The nanobody covered a largely hydrophobic face of an EF hand domain-containing protein from Nocardia, where leucine and phenylalanine side chains from several helices were bordered by more polar loops. None of the structures or outcomes here was measured; all are computed predictions.

Target sequence: MATGHNYEAIFRVYDTDDSGYLDRDELAAMLREFGATTGTDQFMTDLDLDRNGKLTYSEFAKLCDHLFTSEK

Starting nanobody: EVKLVESGGGLVQPGGSLRLSCAASGSGYGPVLMGWYRQTPGKQRDLVADIPFGVLTEYGDSVKGRFTISRDNTKNTVYLQMNSLKPEDTAVYYCYGRDILLRSYWGQGTQVTVSS

Co-folded model of the target and the binder:
């Protein structure tokens, strides 16, 4: 069932240099906005981000699909 | 670990309004998705509204146009404004949160009763 979420719009809010991915600083800023107190190195480890410590739109969209799937 | 605390429930007449609040606190990852579910006895919890990333509002079909969800990131608090309440809105309303690691958090629930 389609979720209807516009993940690209969220991604672009935080991809401030329009690089096509979120770097560590951009991810940390996003998480701190929503109340995270965990340090940047810890969340990079926990998210198991692929090489370079960056999150592409494709990876972000996969994460969002899991975040928004609340009932099955 | 995130803790969710609801407030604002109560008894209201049909056509009335209530505003629910839910504050998130604790350490670790904060919830990037917050929202509300409701449950009546003997039934499963139903989505009322959620607001992923503070911007992507989603509503259950039965509450569209009557309920409004919003989030204040500086207070880490989500609000549900419930207008034009009907007896069928009577339920326990649970605050819900989900963090970036896909861990789910539930409040203890607040009773909303719509009755004349």
């Amino acid at each position: 069932m389609a979720t209807g979420h516009n993940y690209e719009a969220i991604f672009r809010v935080y991809d401030t240099d329009d690089s096509g991915y979120l770097d560590r600083d951009e991810l940390a800023a996003m998480l701190r906005e929503f109340g995270a107190t965990t340090g940047t190195d810890q969340f990079m480890t926990d998210l198991d981000l692929d090489r370079n410590g960056k999150l592409t739109y494709s990876e972000f969209a996969k994460l969002c699909d899991h975040l928004f799937t609340s009932e099955k | 670990e995130v803790k969710l605390v609801e407030s604002g429930g109560g008894l209201v007449q049909p056509g009335g309004s209530l505003r629910l609040s839910c504050a998130a606190s604790g350490s670790g990852y904060g919830p990037v998705l917050m929202g509300w579910y409701r449950q009546t006895p003997g039934k499963q919890r139903d989505l009322v509204a959620d607001i992923p990333f503070g911007v992507l509002t989603e509503y259950g079909d039965s509450v569209k146009g009557r309920f409004t969800i919003s989030r204040d990131n500086t207070k880490n608090t989500v609000y549900l404004q419930m207008n034009s309440l009907k007896p069928e809105d009577t339920a326990v309303y649970y605050c819900y949160g989900r963090d970036i690691l896909l861990r789910s958090y539930w409040g203890q629930g607040t009773q909303v009763t719509v009755s004349s």

Residues are numbered sequentially along each chain, without an antibody numbering scheme. Every swap was made in the binder, and each trial was compared with the baseline, the best design up to that point.

## Trial 1: Position 29

Y29M, in CDR1, weakened the modelled interaction. Tyr29 had rested against the target's Leu31, Thr38, Phe43 and Asp46, hydrogen bonding to Asp46 and the Phe43 backbone. Methionine lacks the ring and hydroxyl, which may have mattered in this setting, but the variant could not be placed reliably.

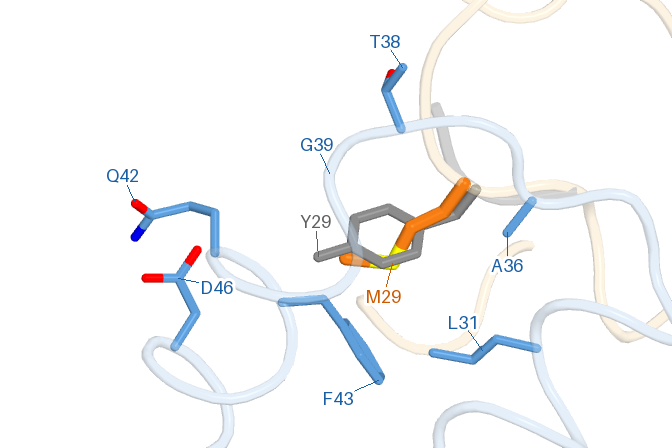
Y29M near the target's Leu31, Phe43 and Asp46, with the old side chain gray, the new one orange and target residues blue. The close-ups each come from a single predicted structure, whose polar contacts are dashed; some don't hold up in repeat predictions, and the text doesn't count them.

## Trial 2: Position 52

P52L, in CDR2, brought a predicted gain and became the baseline. Proline had met only the target's Phe68, whereas leucine also reached Tyr7, Ile10 and Cys64. The longer side chain probably filled this hydrophobic patch more fully, outweighing some contacts lost by the binder's Tyr29 and Phe53.

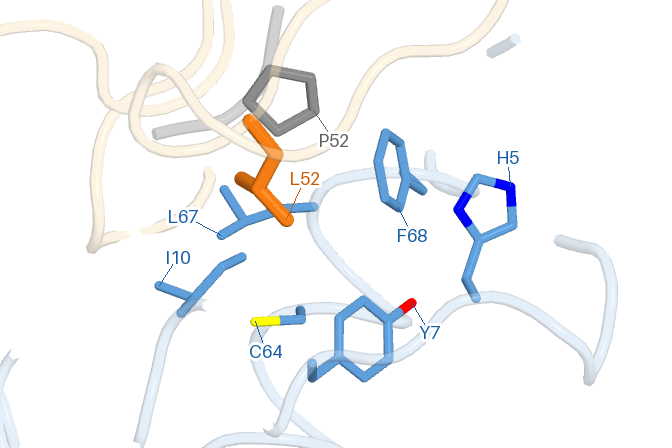
P52L with the target's Tyr7, Ile10, Cys64 and Phe68.

## Trial 3: Positions 53 and 98

F53E and R98Y together caused a large predicted loss. Phe53 had sat among the target's Ile10, Met30, Phe34 and Phe60, while Arg98 in CDR3 had hydrogen bonded to its Ser70 and His66 backbone. Burying a carboxylate among nonpolar groups would be costly, though the new arrangement was uncertain and either swap could have contributed.

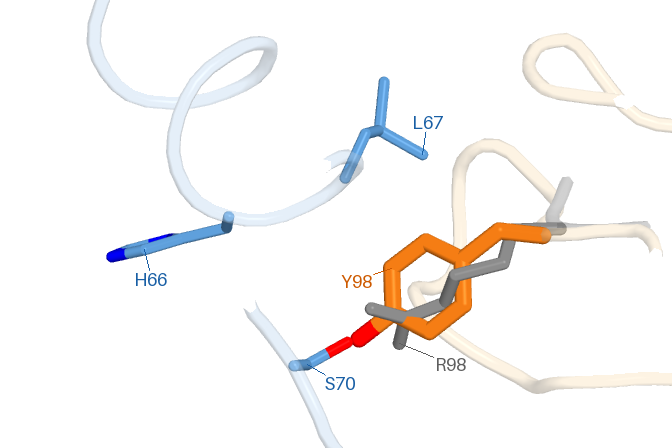
R98Y, laid onto the earlier design's pose, beside the target's His66, Leu67 and Ser70.

## Trial 4: Position 30

With G30R, the modelled interaction got weaker. Glycine had only grazed the target, whereas arginine leaned on its Phe34 and formed a backbone hydrogen bond there. However, the binder's Gly28 lost its hydrogen bonds to the target's Thr37, suggesting that CDR1 relied on glycine's conformational freedom to lie in place.

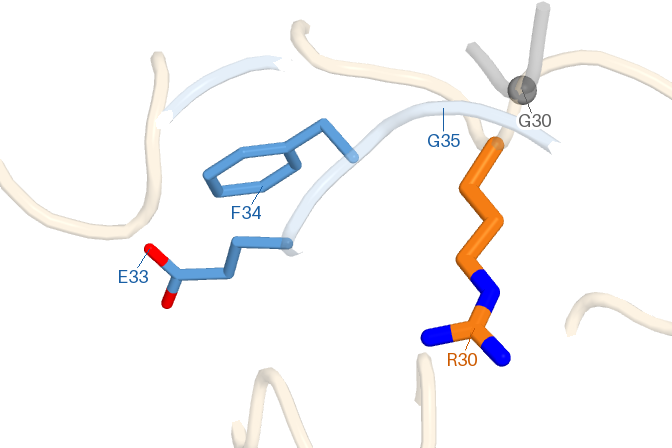
G30R beside the target's Glu33, Phe34 and Gly35.

## Trial 5: Positions 28, 29 and 54

Combining G28N, Y29S and G54Y gave a predicted loss. Asn28 lacked glycine's backbone bonds to the target's Thr37. Ser29 hydrogen bonded to the target's Thr38 but gave up tyrosine's contacts with Phe43 and Asp46. Tyr54 gained contact with the target's Phe34, apparently too little to offset the losses.

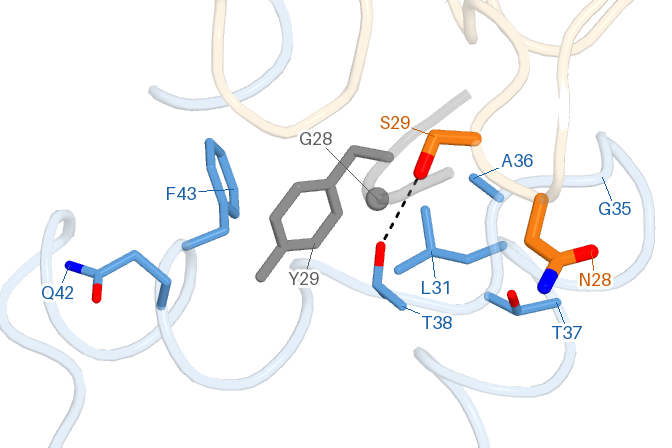
Y29S and G28N near the target's Thr37, Thr38 and Phe43.

## Trial 6: Positions 33, 54 and 100

L33K, G54R and I100L left the modelled interaction weaker. Lys33 traded nonpolar contact with the target's Phe68 for a hydrogen bond to its Leu67 backbone. Arg54 formed a salt bridge with the target's Glu33, and Leu100 exchanged the target's Leu31 and Leu47 for Phe43. The new polar bonds may not have repaid the cost of stripping water from charged groups.

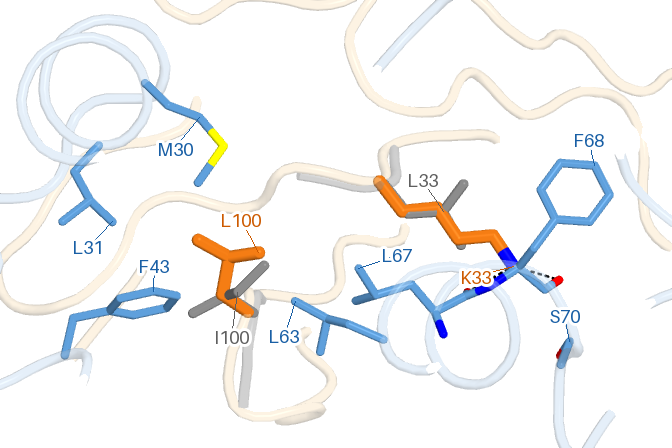
I100L and L33K with the target's Leu31, Phe43, Leu63, Leu67 and Phe68.

## Trial 7: Positions 30, 32 and 50

A large predicted loss followed G30S, V32R and D50S. Val32 had nestled against the target's Phe34 and Leu67, an unpromising site for a long, charged side chain. Serine at 50 could not reproduce aspartate's salt bridge with the target's Lys72, and position 30 lost its flexible glycine. With no dependable structure, these explanations remained tentative.

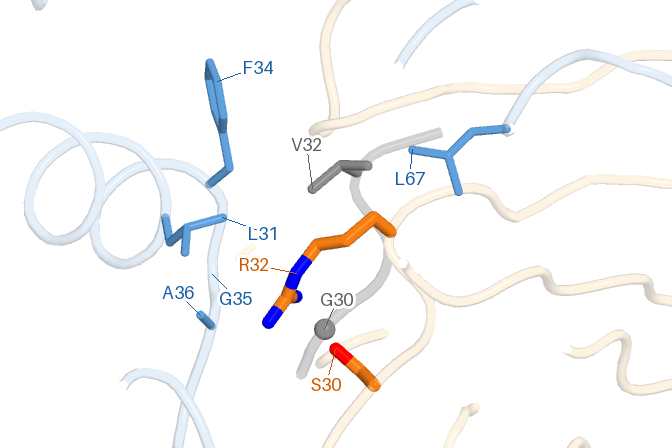
V32R and G30S near the target's Leu31, Phe34 and Leu67.

## Trial 8: Positions 27 and 52

The modelled interaction weakened with S27T and L52I. Both residues at 27 merely brushed the target's Thr37. Ile52 kept the target's Cys64 and Phe68 and added Leu67, but no longer reached Tyr7 or Ile10. Isoleucine branches closer to the backbone than leucine, so shape may have mattered even with size unchanged.

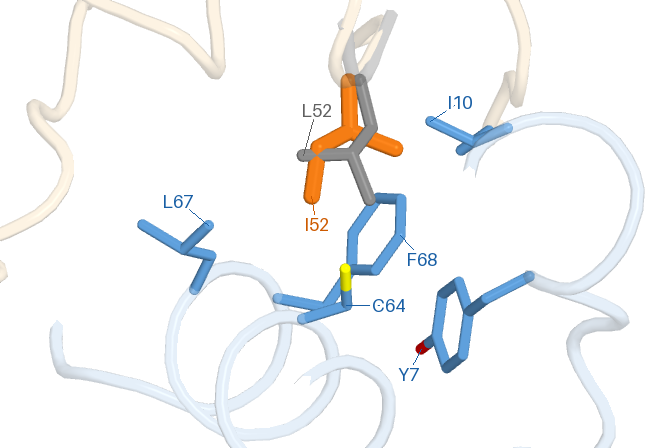
L52I among the target's Tyr7, Ile10, Cys64, Leu67 and Phe68.

## Trial 9: Positions 30, 33 and 52

G30Q, L33V and L52I made the modelled interaction much weaker. Leu33 and Leu52 had both touched the target's Phe68. Changing their shapes while removing Gly30 plausibly spoiled the fit of both loops, but the variant's position was too uncertain to tell.

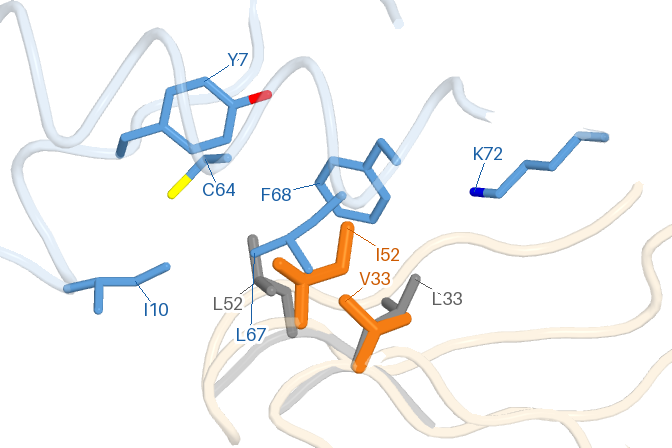
L52I and L33V, laid onto the earlier design's pose, near the target's Ile10, Leu67 and Phe68.

## Trial 10: Positions 53 and 102

Pairing F53S with L102V produced a large predicted loss and no trustworthy placement. Serine could hardly fill the hydrophobic pocket that had held Phe53, and valine offered less reach than Leu102, which had lain against the target's His66 and Leu67. Lost nonpolar bulk was a likely cause.

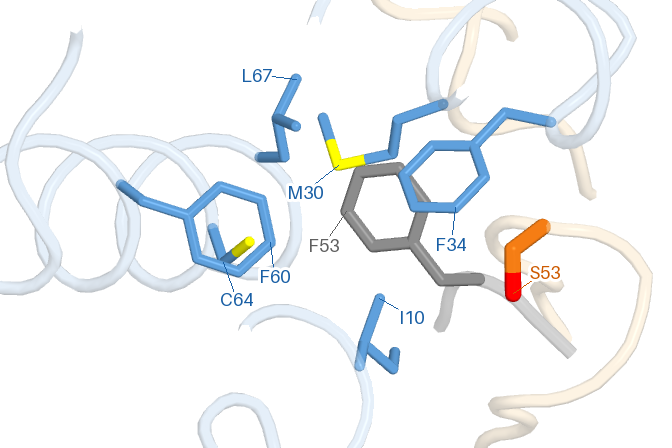
F53S with the target's Ile10, Met30, Phe34 and Phe60.

## Trial 11: Positions 54, 98 and 102

G54L, R98K and L102W strengthened the modelled interaction, and all three entered the baseline. Leu54 covered the target's Phe34, which glycine had hardly reached. Lys98 kept arginine's bond to the target's Ser70 and bonded to its backbone at Leu67, Ser70 and Glu71, despite the like charge of its Lys72 nearby. Trp102 retained the target's His66 and Leu67 and added Leu63, including a hydrogen bond to that backbone. Broader coverage probably helped, though no swap could be credited alone.

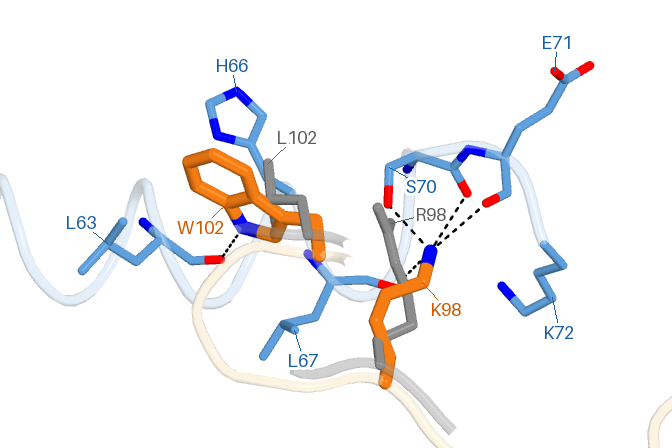
R98K and L102W with the target's Leu63, His66, Leu67, Ser70, Glu71 and Lys72.

## Trial 12: Position 58

E58N resulted in a predicted loss. Glu58 in CDR2 had hydrogen bonded to the target's His5 and rested against both His5 and Phe68. The shorter, neutral asparagine only skimmed Phe68, suggesting that this edge of the site needed glutamate's reach, its charge, or both.

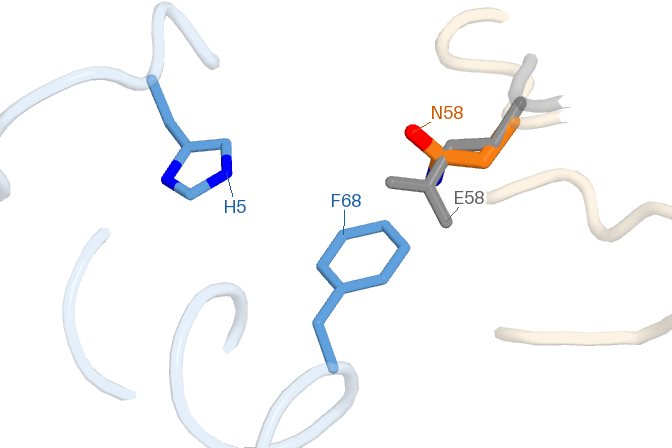
E58N beside the target's His5 and Phe68.

## Trial 13: Positions 29, 32 and 54

After Y29F, V32T and L54W, the modelled interaction was far weaker. Phe29 lacked the hydroxyl available for bonding to the target's Asp46. Thr32 brought a polar group to a position facing the target's Phe34 and Leu67, and Trp54 added bulk near that same Phe34. The structure was too doubtful to separate these effects.

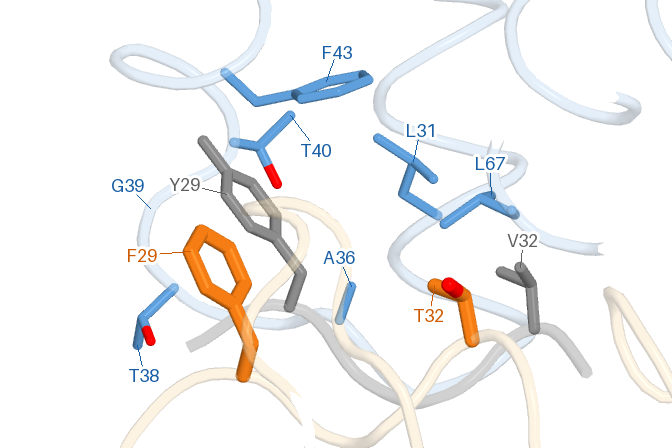
Y29F and V32T near the target's Leu31, Thr38, Phe43 and Leu67.

## Trial 14: Positions 28, 33 and 102

G28S, L33K and W102L led to a large predicted loss. Ser28 kept a backbone bond to the target's Thr37 but lost the one to Thr38. Lys33 replaced nonpolar contact with the target's Leu67 and Phe68 by hydrogen bonds to their backbone. Leu102 kept tryptophan's neighbors but not its hydrogen bond. These modest changes did not fully explain the size of the loss.

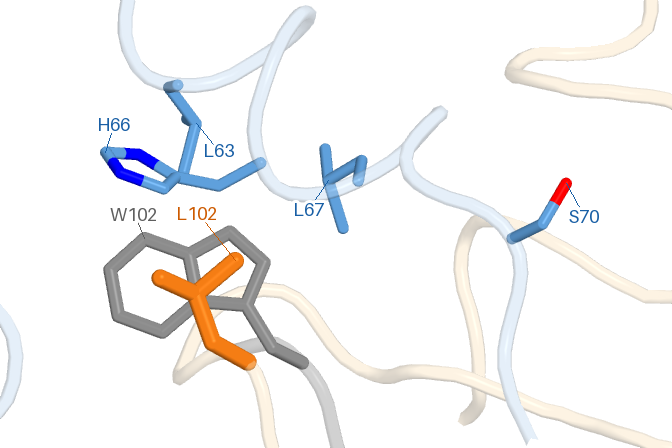
W102L with the target's Leu63, His66 and Leu67.

## Trial 15: Positions 29 and 102

The modelled interaction weakened sharply with Y29S and W102G. Ser29 lost tyrosine's hold on the target's Thr38, Phe43 and Asp46, while Gly102 scarcely reached the target's Leu67. The binder's Gly28 also let go of the target's Thr37. Removing both large rings probably left too little surface in contact.

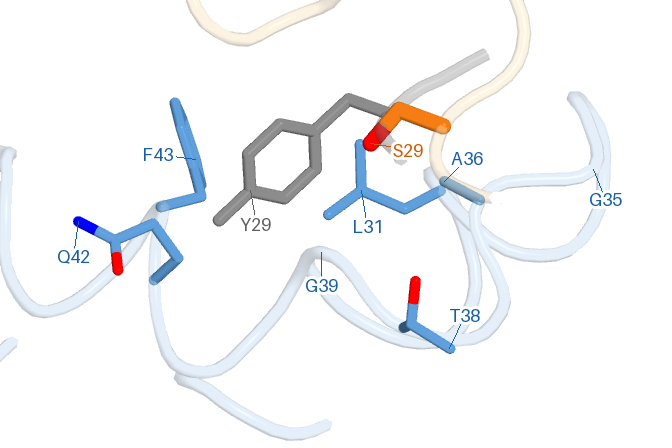
Y29S near the target's Gly35, Ala36, Gly39 and Phe43.

## Trial 16: Positions 29 and 100

Y29M with I100F yielded a predicted gain, and both were kept. Met29 gave up tyrosine's hydrogen bonds but lay against the target's Leu31, Gly39, Thr40 and Phe43, with a backbone bond to Thr38. Ile100 had by then contacted only the target's Phe43; Phe100 also reached Leu31, Leu63 and Leu67. Since Y29M alone had brought a predicted loss on the starting design, methionine's value may have depended on Phe100 or the intervening swaps.

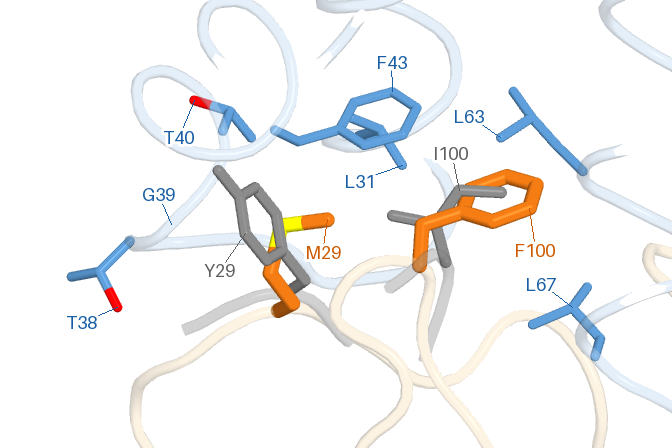
Y29M and I100F with the target's Leu31, Thr38, Phe43, Leu63 and Leu67.

## What the target wants from a binder

The best design carried Y29M, P52L, G54L, R98K, I100F and L102W. Its modelled interaction was far stronger than that of the starting nanobody, although its interface was predicted with only moderate confidence.

Final nanobody: EVKLVESGGGLVQPGGSLRLSCAASGSGMGPVLMGWYRQTPGKQRDLVADILFLVLTEYGDSVKGRFTISRDNTKNTVYLQMNSLKPEDTAVYYCYGKDFLWRSYWGQGTQVTVSS

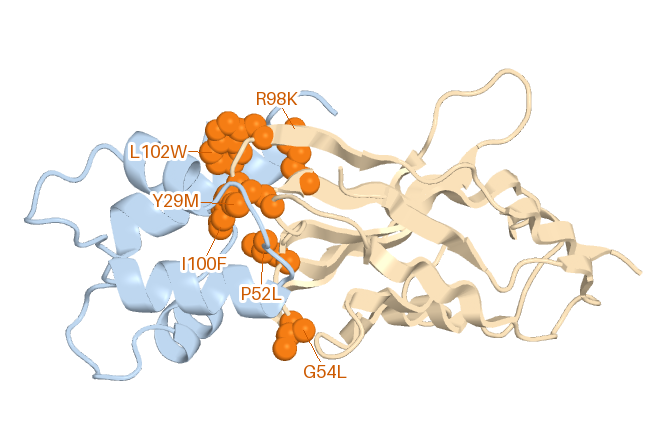
The whole final complex, with the target pale blue, the binder pale orange and side chains that differ from the start as orange spheres.

The predictions favored well-fitted nonpolar side chains across the center of the site. In CDR2, Phe53 filled the pocket of the target's Ile10, Met30, Phe34 and Phe60, flanked by Leu52 and Leu54. In CDR1, Val32 and Leu33 covered the target's Phe34, Leu67 and Phe68. The favored CDR3 had aromatic rings at 100 and 102, and Met29 shared the target's Leu31 and Phe43 with Phe100.

At the rim, the predictions favored glycines at binder positions 28 and 30, with the backbone bonded to the target's Thr37 and Thr38. Glu58 reached the target's His5, and Lys98 its Ser70 and Glu71.

They disfavored designs with charged or polar side chains at binder positions 32, 33 or 53, isoleucine at 52, or very small residues at 29 or 102, although these swaps were tried only in combinations. A new hydrogen bond or salt bridge did not ensure a predicted gain when nonpolar contacts or backbone bonds were lost with it.